Client: The target is a CARD domain-containing protein from Serrasalmidae, the piranha and pacu family, and the binder is a nanobody. I number each chain sequentially from its first residue.
Target sequence: MVSYLISCCLQSKVFAPKNFVDSIRDQLIQRVSLVMPLADVLKSKEMLQKEAYAIIKAEKTPQDKMRALYDALDTEGRAAKAAFYEALKDQNPHLVKELVNGKIMRNWGQDSACYRKQMLK
Starting binder sequence: QVQLVESGGGLVQPGGSLRLSCAASGFTFSEYVMSWVRQAPGEGFEWVSSIDDYGTTKDGDSAKGRFTTSRDDAKNTLYLQMSNLQPEDTGVYYCATPDEVTADSIEFSWGQGTQVTVSS

The two are predicted to dock like this:
């Protein structure tokens, strides 16, 4: 039983995708005012195609820029979403903290079958 | 470096009370949600409660009506006041805080835990 439950926590990483960045999409659309600095970081890391960057730049509102950015992220995949999250954390640290805290308060345990215990280093 | 140290566990009789403490260091305690999690012998982890940076609490089903979570930001300490303890509350109790947040998930750092044993 105990050995299986520890393995369950490792297996839960395999069984269900946990898409934190995807889960906050609607909040970012409404709350991020400066989308192009995020897109600039992705372009500089070669995580965003020139065509997608141009589409994002051409959108007239921050909301539509963020929607276009997410369309590009869905196409580019996991590495682009990781780079996006790092840029978001760097450029919008208080918003990210609030979204993390809110996710925990609303959904603790619901997005994952198990939680990984880590020893303090 | 994040450090979390739980204390206050022990052996109590059914119906008894305990107050657990979690001393935190290595991060800005007042800015983060803190959580209590427990693990019964041979079971997986169960969320007990969380308290946000404004002091708002949310309790899991096992804690409602019996456990009170609080924080003292001046002392970097999280508390769990447990009352009317029953044998099914036996387990190791951990405090947890977000430590690694990635595009995919929120990962938590946990302390070493404090043992709570409820038996006659």
């Amino acid at each position: 039983m105990v050995s299986y439950l520890i393995s369950c926590c490792l297996q839960s990483k395999v069984f269900a995708p946990k898409n934190f960045v995807d889960s906050i999409r609607d909040q970012l659309i409404q709350r991020v005012s400066l989308v192009m600095p995020l897109a600039d970081v992705l372009k500089s890391k070669e995580m965003l195609q020139k065509e997608a960057y141009a589409i994002i730049k051409a959108e007239k509102t921050p909301q539509d820029k963020m929607r276009a950015l997410y369309d590009a992220l869905d196409t580019e995949g996991r590495a682009a979403k990781a780079a996006f999250y790092e840029a978001l954390k760097d450029q919008n640290p208080h918003l990210v903290k609030e979204l993390v805290n809110g996710k925990i308060m609303r959904n603790w345990g619901q997005d994952s079958a198990c939680y990984r215990k880590q020893m303090l280093k | 470096q994040v450090q979390l140290v739980e204390s206050g566990g022990g052996l109590v009789q059914p119906g008894g009370s305990l107050r657990l403490s979690c001393a935190a260091s290595g991060f800005t305690f007042s800015e983060y949600v803190m959580s209590w999690v427990r693990q019964a012998p041979g079971e997986g982890f169960e969320w007990v409660s969380s308290i946000d940076d404004y002091g708002t609490t949310k309790d899991g089903d096992s804690a409602k009506g019996r456990f009170t979570t609080s924080r003292d930001d001046a002392k970097n300490t999280l508390y769990l006041q447990m009352s009317n303890l029953q044998p099914e509350d036996t387990g190791v109790y951990y405090c947890a805080t977000p430590d690694e947040v990635t595009a995919d998930s929120i990962e938590f750092s946990w302390g070493q835990g404090t043992q709570v044993t409820v038996s006659s």
Where does the binder sit, and what is the evidence?

Consultant: The modelled site is mostly helical. CDR1 and CDR2 lie along a target helix carrying Lys97, Val100, Asn101, Ile104, Met105 and Trp108, while CDR3 reaches Phe20, Val21, Arg78 and Tyr85. Every structure here is computed, and the effect of each mutation is inferred from how favorably a structure prediction model rates the interface; nothing is measured. The starting design is the first template, and a mutant replaces it only if predicted to be better.

Client: Start in CDR1. With the Tyr32Trp variant, does the binder become less sticky toward the target?

Consultant: No, it is predicted to become stickier, so Trp32 joins the template. Tyr32 packs against the target's Lys97; Trp32 keeps that contact and adds Val100. A plausible reason is that the larger aromatic ring covers more nonpolar surface, though the binding pose also shifts.

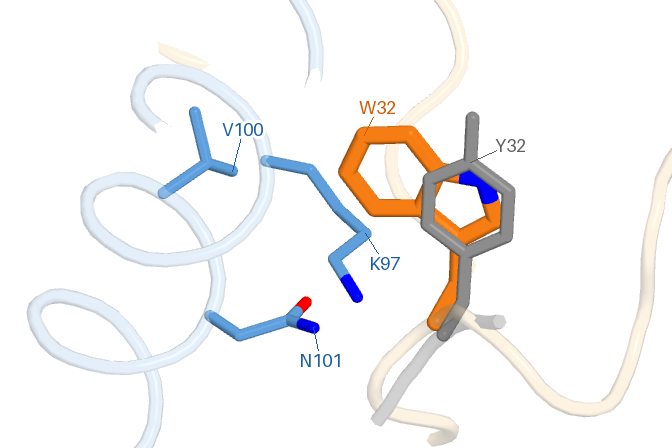
Close-up of Tyr32Trp with the old side chain in gray, the new one in orange, and target residues Lys97, Val100 and Asn101 in blue. Throughout, dashed lines are the polar contacts of just the one model drawn; the text goes by what most predictions agree on, which may be fewer bonds.

Client: Ser35 is also in CDR1. If Ser35Ile were the only difference from the running best, would binding remain the same?

Consultant: Yes, it is predicted to remain about the same, and the template keeps Ser35. The serine packs on the target's Trp108, whereas the isoleucine makes only slight contact with Ile104. The greasier side chain perhaps gains little because it trades one modest contact for another.

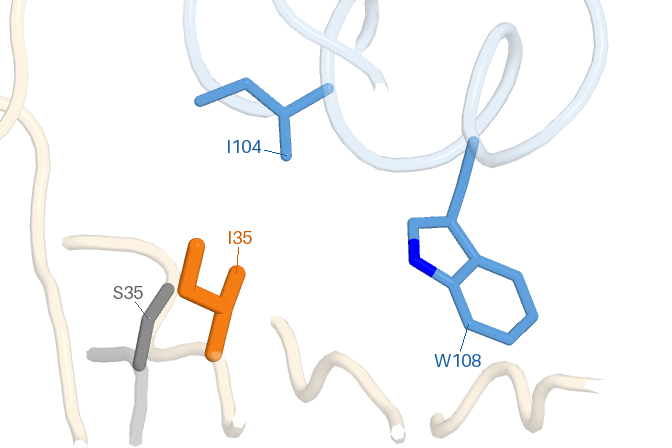
Close-up of Ser35Ile near target residues Ile104 and Trp108.

Client: Next to it is Val33. Is Val33Asn likely to make the binder stickier toward the target?

Consultant: No, it is likely much less sticky by prediction, so Val33 stays. Val33 packs among the target's Asn101, Ile104 and Met105, and its backbone hydrogen-bonds to Asn101. For the mutant, the model cannot place the binder reliably, so there are no new contacts to compare. The likely problem is a polar amide where the valine meets nonpolar side chains.

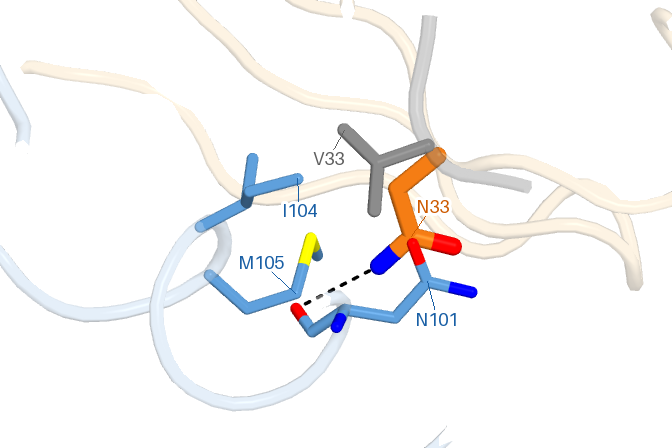
Close-up of Val33Asn with target residues Asn101, Ile104 and Met105.

Client: Moving to CDR2, is Ser50Trp deleterious to binding of the target?

Consultant: Yes, it is predicted to be deleterious, and Ser50 is retained. The serine hydrogen-bonds to the target's Trp108. Trp50 gives up that bond but packs on Ile104, Met105 and Trp108, and CDR3 gains contacts with Lys89 and Ala82. The contact list alone would suggest a gain, so it doesn't explain the loss; the pose shifts, and the bulk of tryptophan may carry a cost in fit.

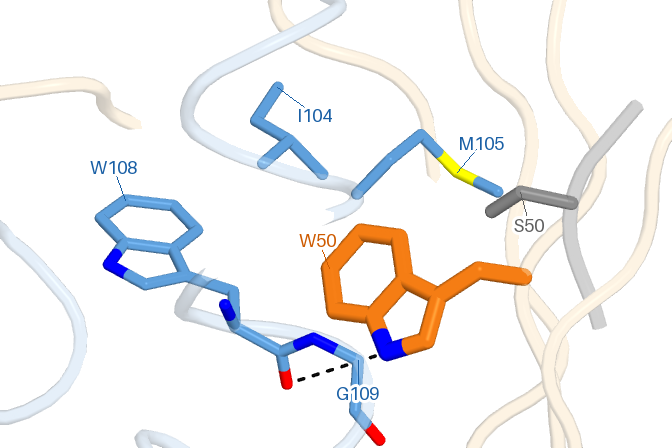
Close-up of Ser50Trp with target residues Ile104, Met105, Trp108 and Gly109.

Client: Asp52 is in CDR2 too. What's the binding outcome of Asp52Asn?

Consultant: No meaningful shift is predicted, and the template is unchanged. Both side chains pack on the target's Met105, and the binder's Phe108 picks up Phe15. Losing the negative charge probably matters little because Asp52 has no charged partner on the target.

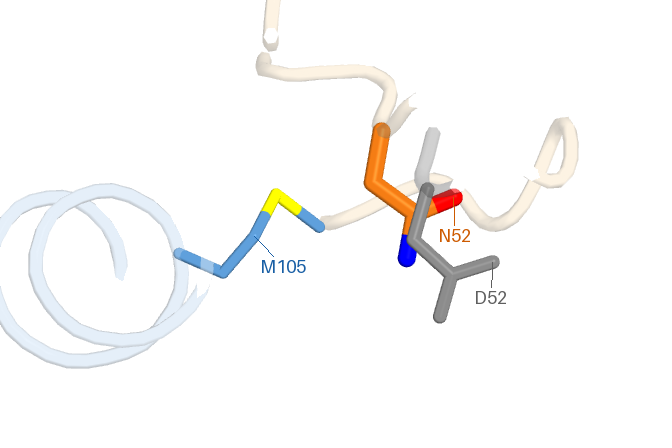
Close-up of Asp52Asn beside target residue Met105.

Client: Now CDR3. With the Ser105His variant, does the binder become less sticky toward the target?

Consultant: No, it is expected to be equally sticky, and Ser105 stays. The serine lightly touches the target's Phe15 and Phe20; the histidine touches both just as lightly, plus Gln11. The larger ring apparently finds no firm partner.

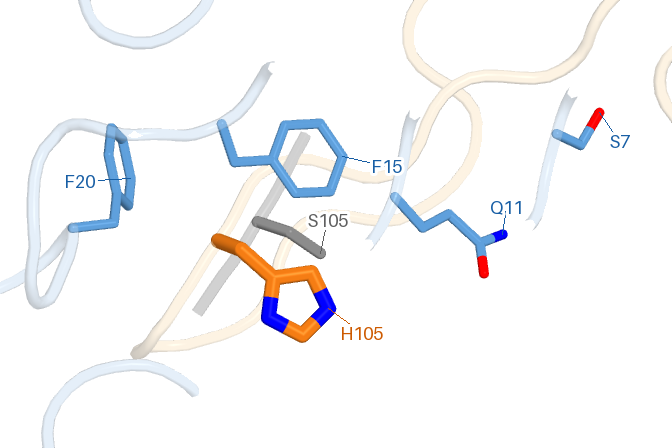
Close-up of Ser105His with target residues Ser7, Gln11, Phe15 and Phe20.

Client: If Glu107Gln, also in CDR3, were the only difference from the running best, would binding remain the same?

Consultant: Yes, by prediction it would, so Glu107 is kept. Glu107 grazes the target's Leu5, while Gln107 grazes Lys13 and Val14 in a shifted pose. Elsewhere, the binder's Phe108 gains Phe15. With only glancing contacts either way, this side chain probably contributes little.

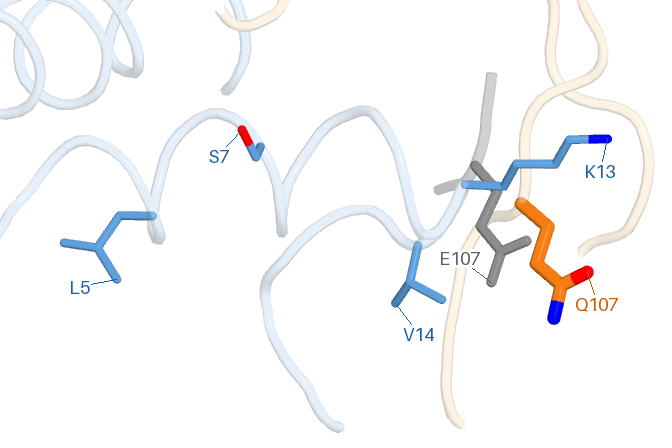
Close-up of Glu107Gln with target residues Leu5, Ser7, Lys13 and Val14.

Client: Asp104 forms a salt bridge with the target's Arg78. Is Asp104Asn likely to make the binder stickier toward the target?

Consultant: No, its stickiness is likely unchanged in the model, and Asp104 remains. Asparagine has no charge, so the salt bridge goes, leaving light contacts with Pro17, Asn19 and Phe20. Those contacts don't show why the loss costs so little; the salt bridge may simply add little to this predicted interface.

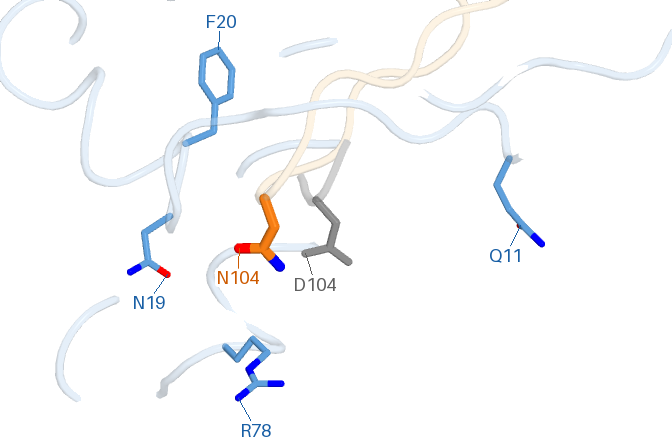
Close-up of Asp104Asn with target residues Gln11, Asn19, Phe20 and Arg78.

Client: Back in CDR2, is Ile51Val deleterious to binding of the target?

Consultant: No, it is predicted to be neutral, and Ile51 stays. The isoleucine only brushes the target's Met105, and the slightly smaller valine makes no steady contact. So little is at stake here that a small trim likely goes unnoticed.

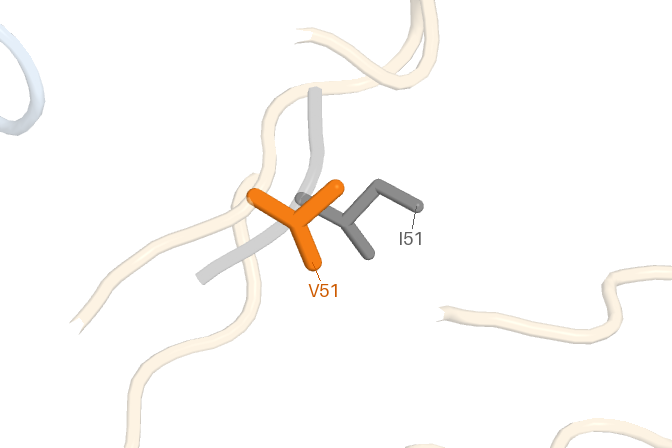
Close-up of Ile51Val, with no target residue near enough to be drawn.

Client: What's the binding outcome of Ser105Ile, a greasy residue at the CDR3 position where histidine was tried?

Consultant: No meaningful shift is predicted, so Ser105 stays again. Ile105 lightly touches the target's Phe20 and no longer reaches Phe15. As with histidine, the added size secures no solid contact.

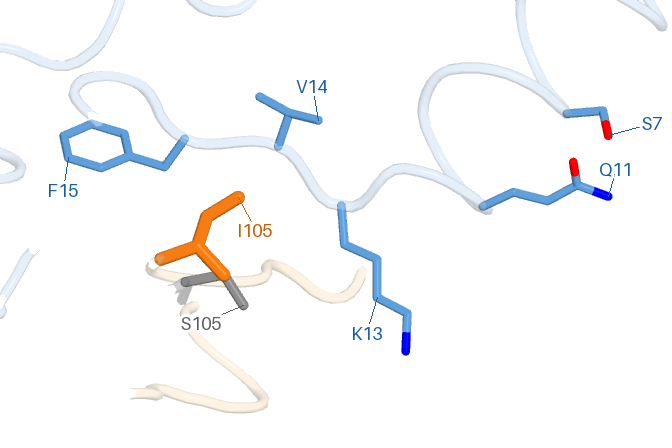
Close-up of Ser105Ile with target residues Ser7, Gln11, Lys13, Val14 and Phe15.

Client: Ala103 sits deeper in the CDR3 contact. With the Ala103Asn variant, does the binder become less sticky toward the target?

Consultant: No, it is predicted to become stickier, and Asn103 joins Trp32 in the template. Ala103 packs on the target's Val21 and Tyr85, with backbone hydrogen bonds to Phe20 and Val21. Asn103 packs on Asn19, Val21, Ala82 and Tyr85, keeps the backbone bond to Phe20, and its side chain hydrogen-bonds to the backbone of Phe20 and Val21. That polar side chain likely helps by bonding to the target backbone, which alanine's cannot do. The pose shifts, and there are losses too: Pro98 leaves Val100, and Val101 leaves Phe20 and Tyr85.

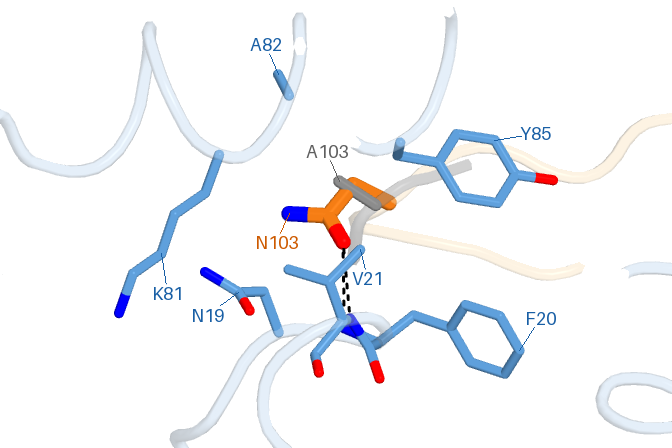
Close-up of Ala103Asn with target residues Asn19, Phe20, Val21, Lys81, Ala82 and Tyr85.

Client: Returning to CDR1, if Val33Tyr were the only difference from the running best, would binding remain the same?

Consultant: No, it is predicted to decrease sharply, so Val33 stays. Tyr33 keeps the backbone bond to the target's Asn101 and the packing on Asn101, Ile104 and Met105, and even adds Trp108. However, the pose shifts, and the binder's framework Val37 loses Trp108. Tyrosine is probably too bulky for the space valine fills.

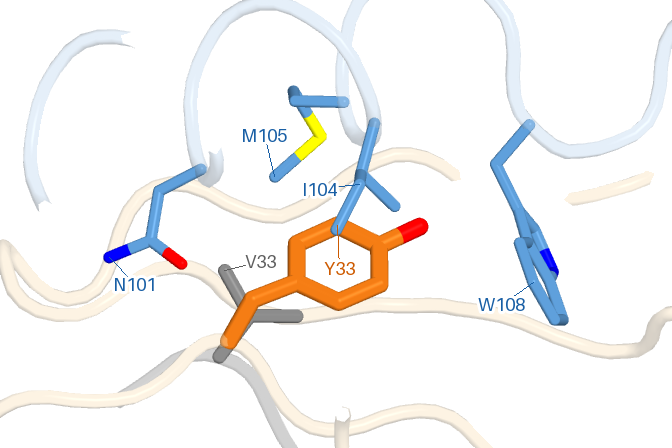
Close-up of Val33Tyr with target residues Asn101, Ile104, Met105 and Trp108.

Client: Lys58 in CDR2 packs on the target's Met105 and bonds to its backbone. Is Lys58Arg likely to make the binder stickier toward the target?

Consultant: No, its predicted stickiness is likely unchanged, and Lys58 stays. Arg58 keeps both interactions and adds a hydrogen bond to the backbone of Arg106, while the binder's Gly44 loses a backbone bond to Gln118. Both side chains are long and positively charged, which may be why they are interchangeable.

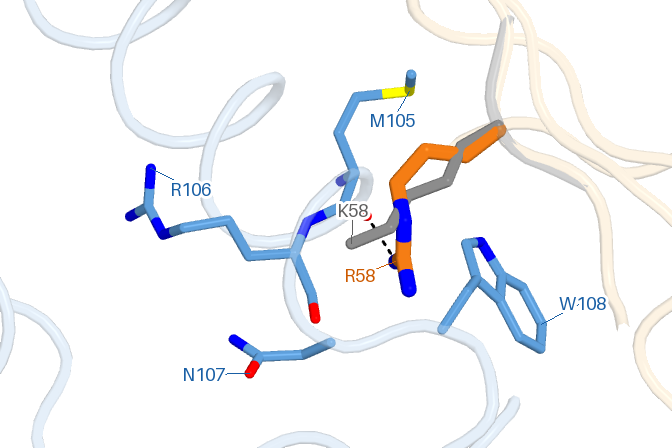
Close-up of Lys58Arg, with the old binder laid onto the new pose, near target residues Met105, Arg106, Asn107 and Trp108.

Client: Consider a double mutant, with one mutation in CDR1 and one in CDR2. Is Ser35Ile/Asp53Gln deleterious to binding of the target?

Consultant: No, it is predicted to be advantageous, and both mutations enter the template. In the current template, Ser35 hydrogen-bonds to the target's Trp108; Ile35 packs on it instead. Asp53 only skims Asn101, whereas Gln53 packs on it and hydrogen-bonds to it, perhaps because its side chain is longer. The pose shifts as well. Ser35Ile alone was neutral, but in an earlier template without Asn103, and Asp53Gln was never tested alone, so the gain can't be assigned to either.

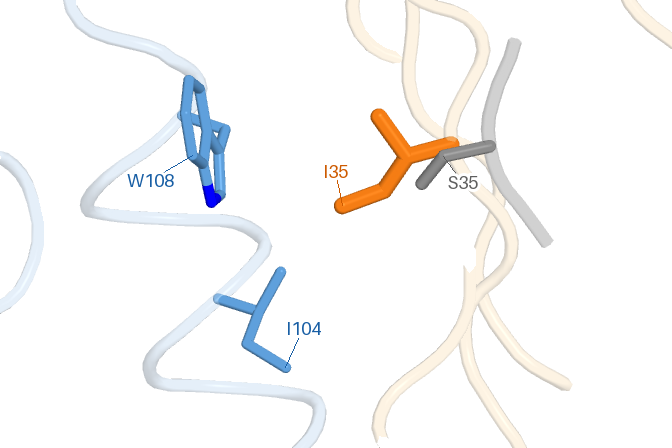
Close-up of the Ser35Ile part of Ser35Ile/Asp53Gln, with target residues Ile104 and Trp108.

Client: What's the binding outcome of Ser105Pro, at the CDR3 position already tried with histidine and isoleucine?

Consultant: A large reduction is predicted, and Ser105 stays. The serine's light touch on the target's Phe15 disappears. More tellingly, neighboring contacts change: Val101 loses its backbone bond to Tyr85 and Asn103 loses Ala82, though Pro98 regains Val100. Proline's rigid backbone probably disturbs the loop, since the other two replacements were tolerated.

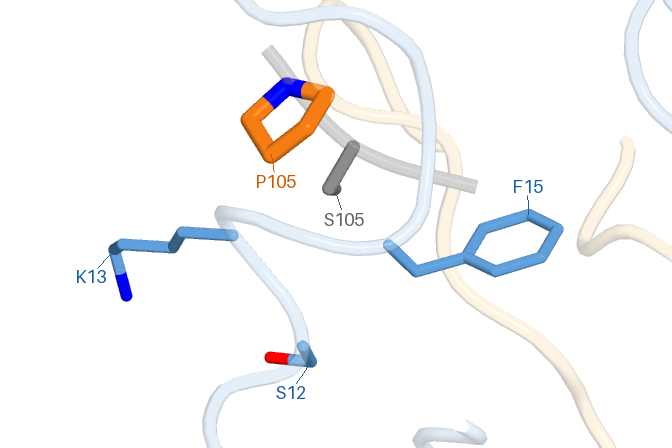
Close-up of Ser105Pro with target residues Ser12, Lys13 and Phe15.

Client: Pro98 opens the CDR3 contact, packing on the target's Ile104. With the Pro98Asp variant, does the binder become less sticky toward the target?

Consultant: Yes, much less sticky by prediction, so Pro98 stays. Asp98 still packs on Ile104, but a charged group is likely a poor match for that nonpolar side chain. The pose shifts, and Asn103 loses Ala82 and Tyr85, while Val101 gains a backbone bond to Lys89.

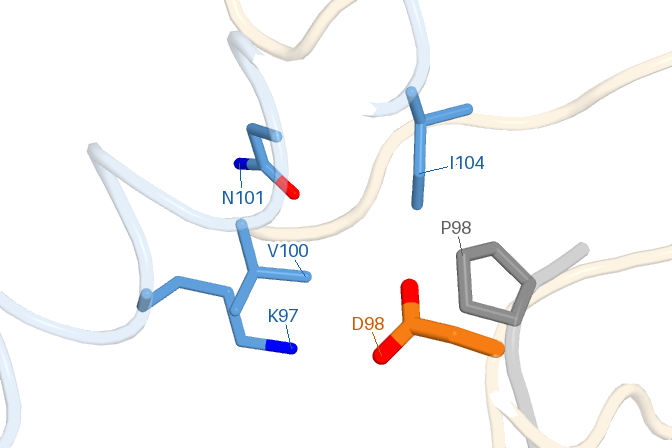
Close-up of Pro98Asp with target residues Lys97, Val100, Asn101 and Ile104.

Client: Which design is the overall best?

Consultant: The template carrying Tyr32Trp, Ser35Ile, Asp53Gln and Ala103Asn, which is predicted to bind far better than the starting design.
Final binder sequence: QVQLVESGGGLVQPGGSLRLSCAASGFTFSEWVMIWVRQAPGEGFEWVSSIDQYGTTKDGDSAKGRFTTSRDDAKNTLYLQMSNLQPEDTGVYYCATPDEVTNDSIEFSWGQGTQVTVSS

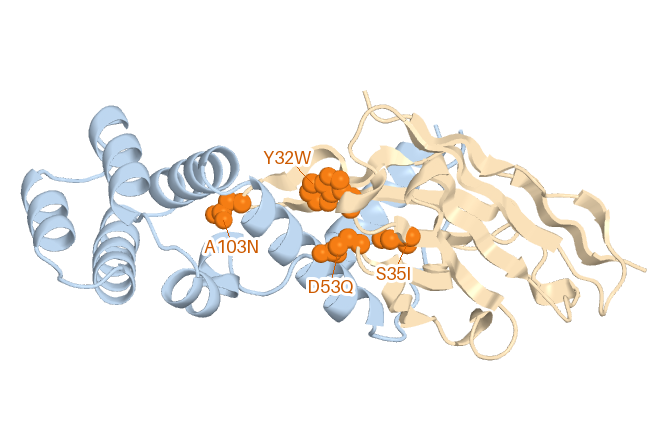
The whole final complex, with the target in pale blue, the binder in pale orange, and the side chains that differ from the start as orange spheres.

Client: What does this target want from a binder?

Consultant: The predictions favor nonpolar CDR1 side chains of the right size against the Lys97 to Trp108 helix: a broad aromatic at 32, and a compact valine at 33, where both asparagine and tyrosine fare far worse. Isoleucine at 35 is acceptable, and glutamine at 53 can engage Asn101, but their shared gain remains unassigned. Position 58 suits a long, positively charged side chain, while tryptophan at 50 is best avoided.

In CDR3, position 103 is the clearest place for a side chain that hydrogen-bonds to the target backbone, near Phe20 and Val21. Keep proline rather than aspartate at 98, and keep proline out of 105, where serine, histidine and isoleucine perform alike. The conservative changes tried at 51, 52, 104 and 107 make little predicted difference, even when the salt bridge to Arg78 is lost. Finally, extra contacts are no guarantee: Ser50Trp and Val33Tyr both gain some, yet are predicted to bind less well.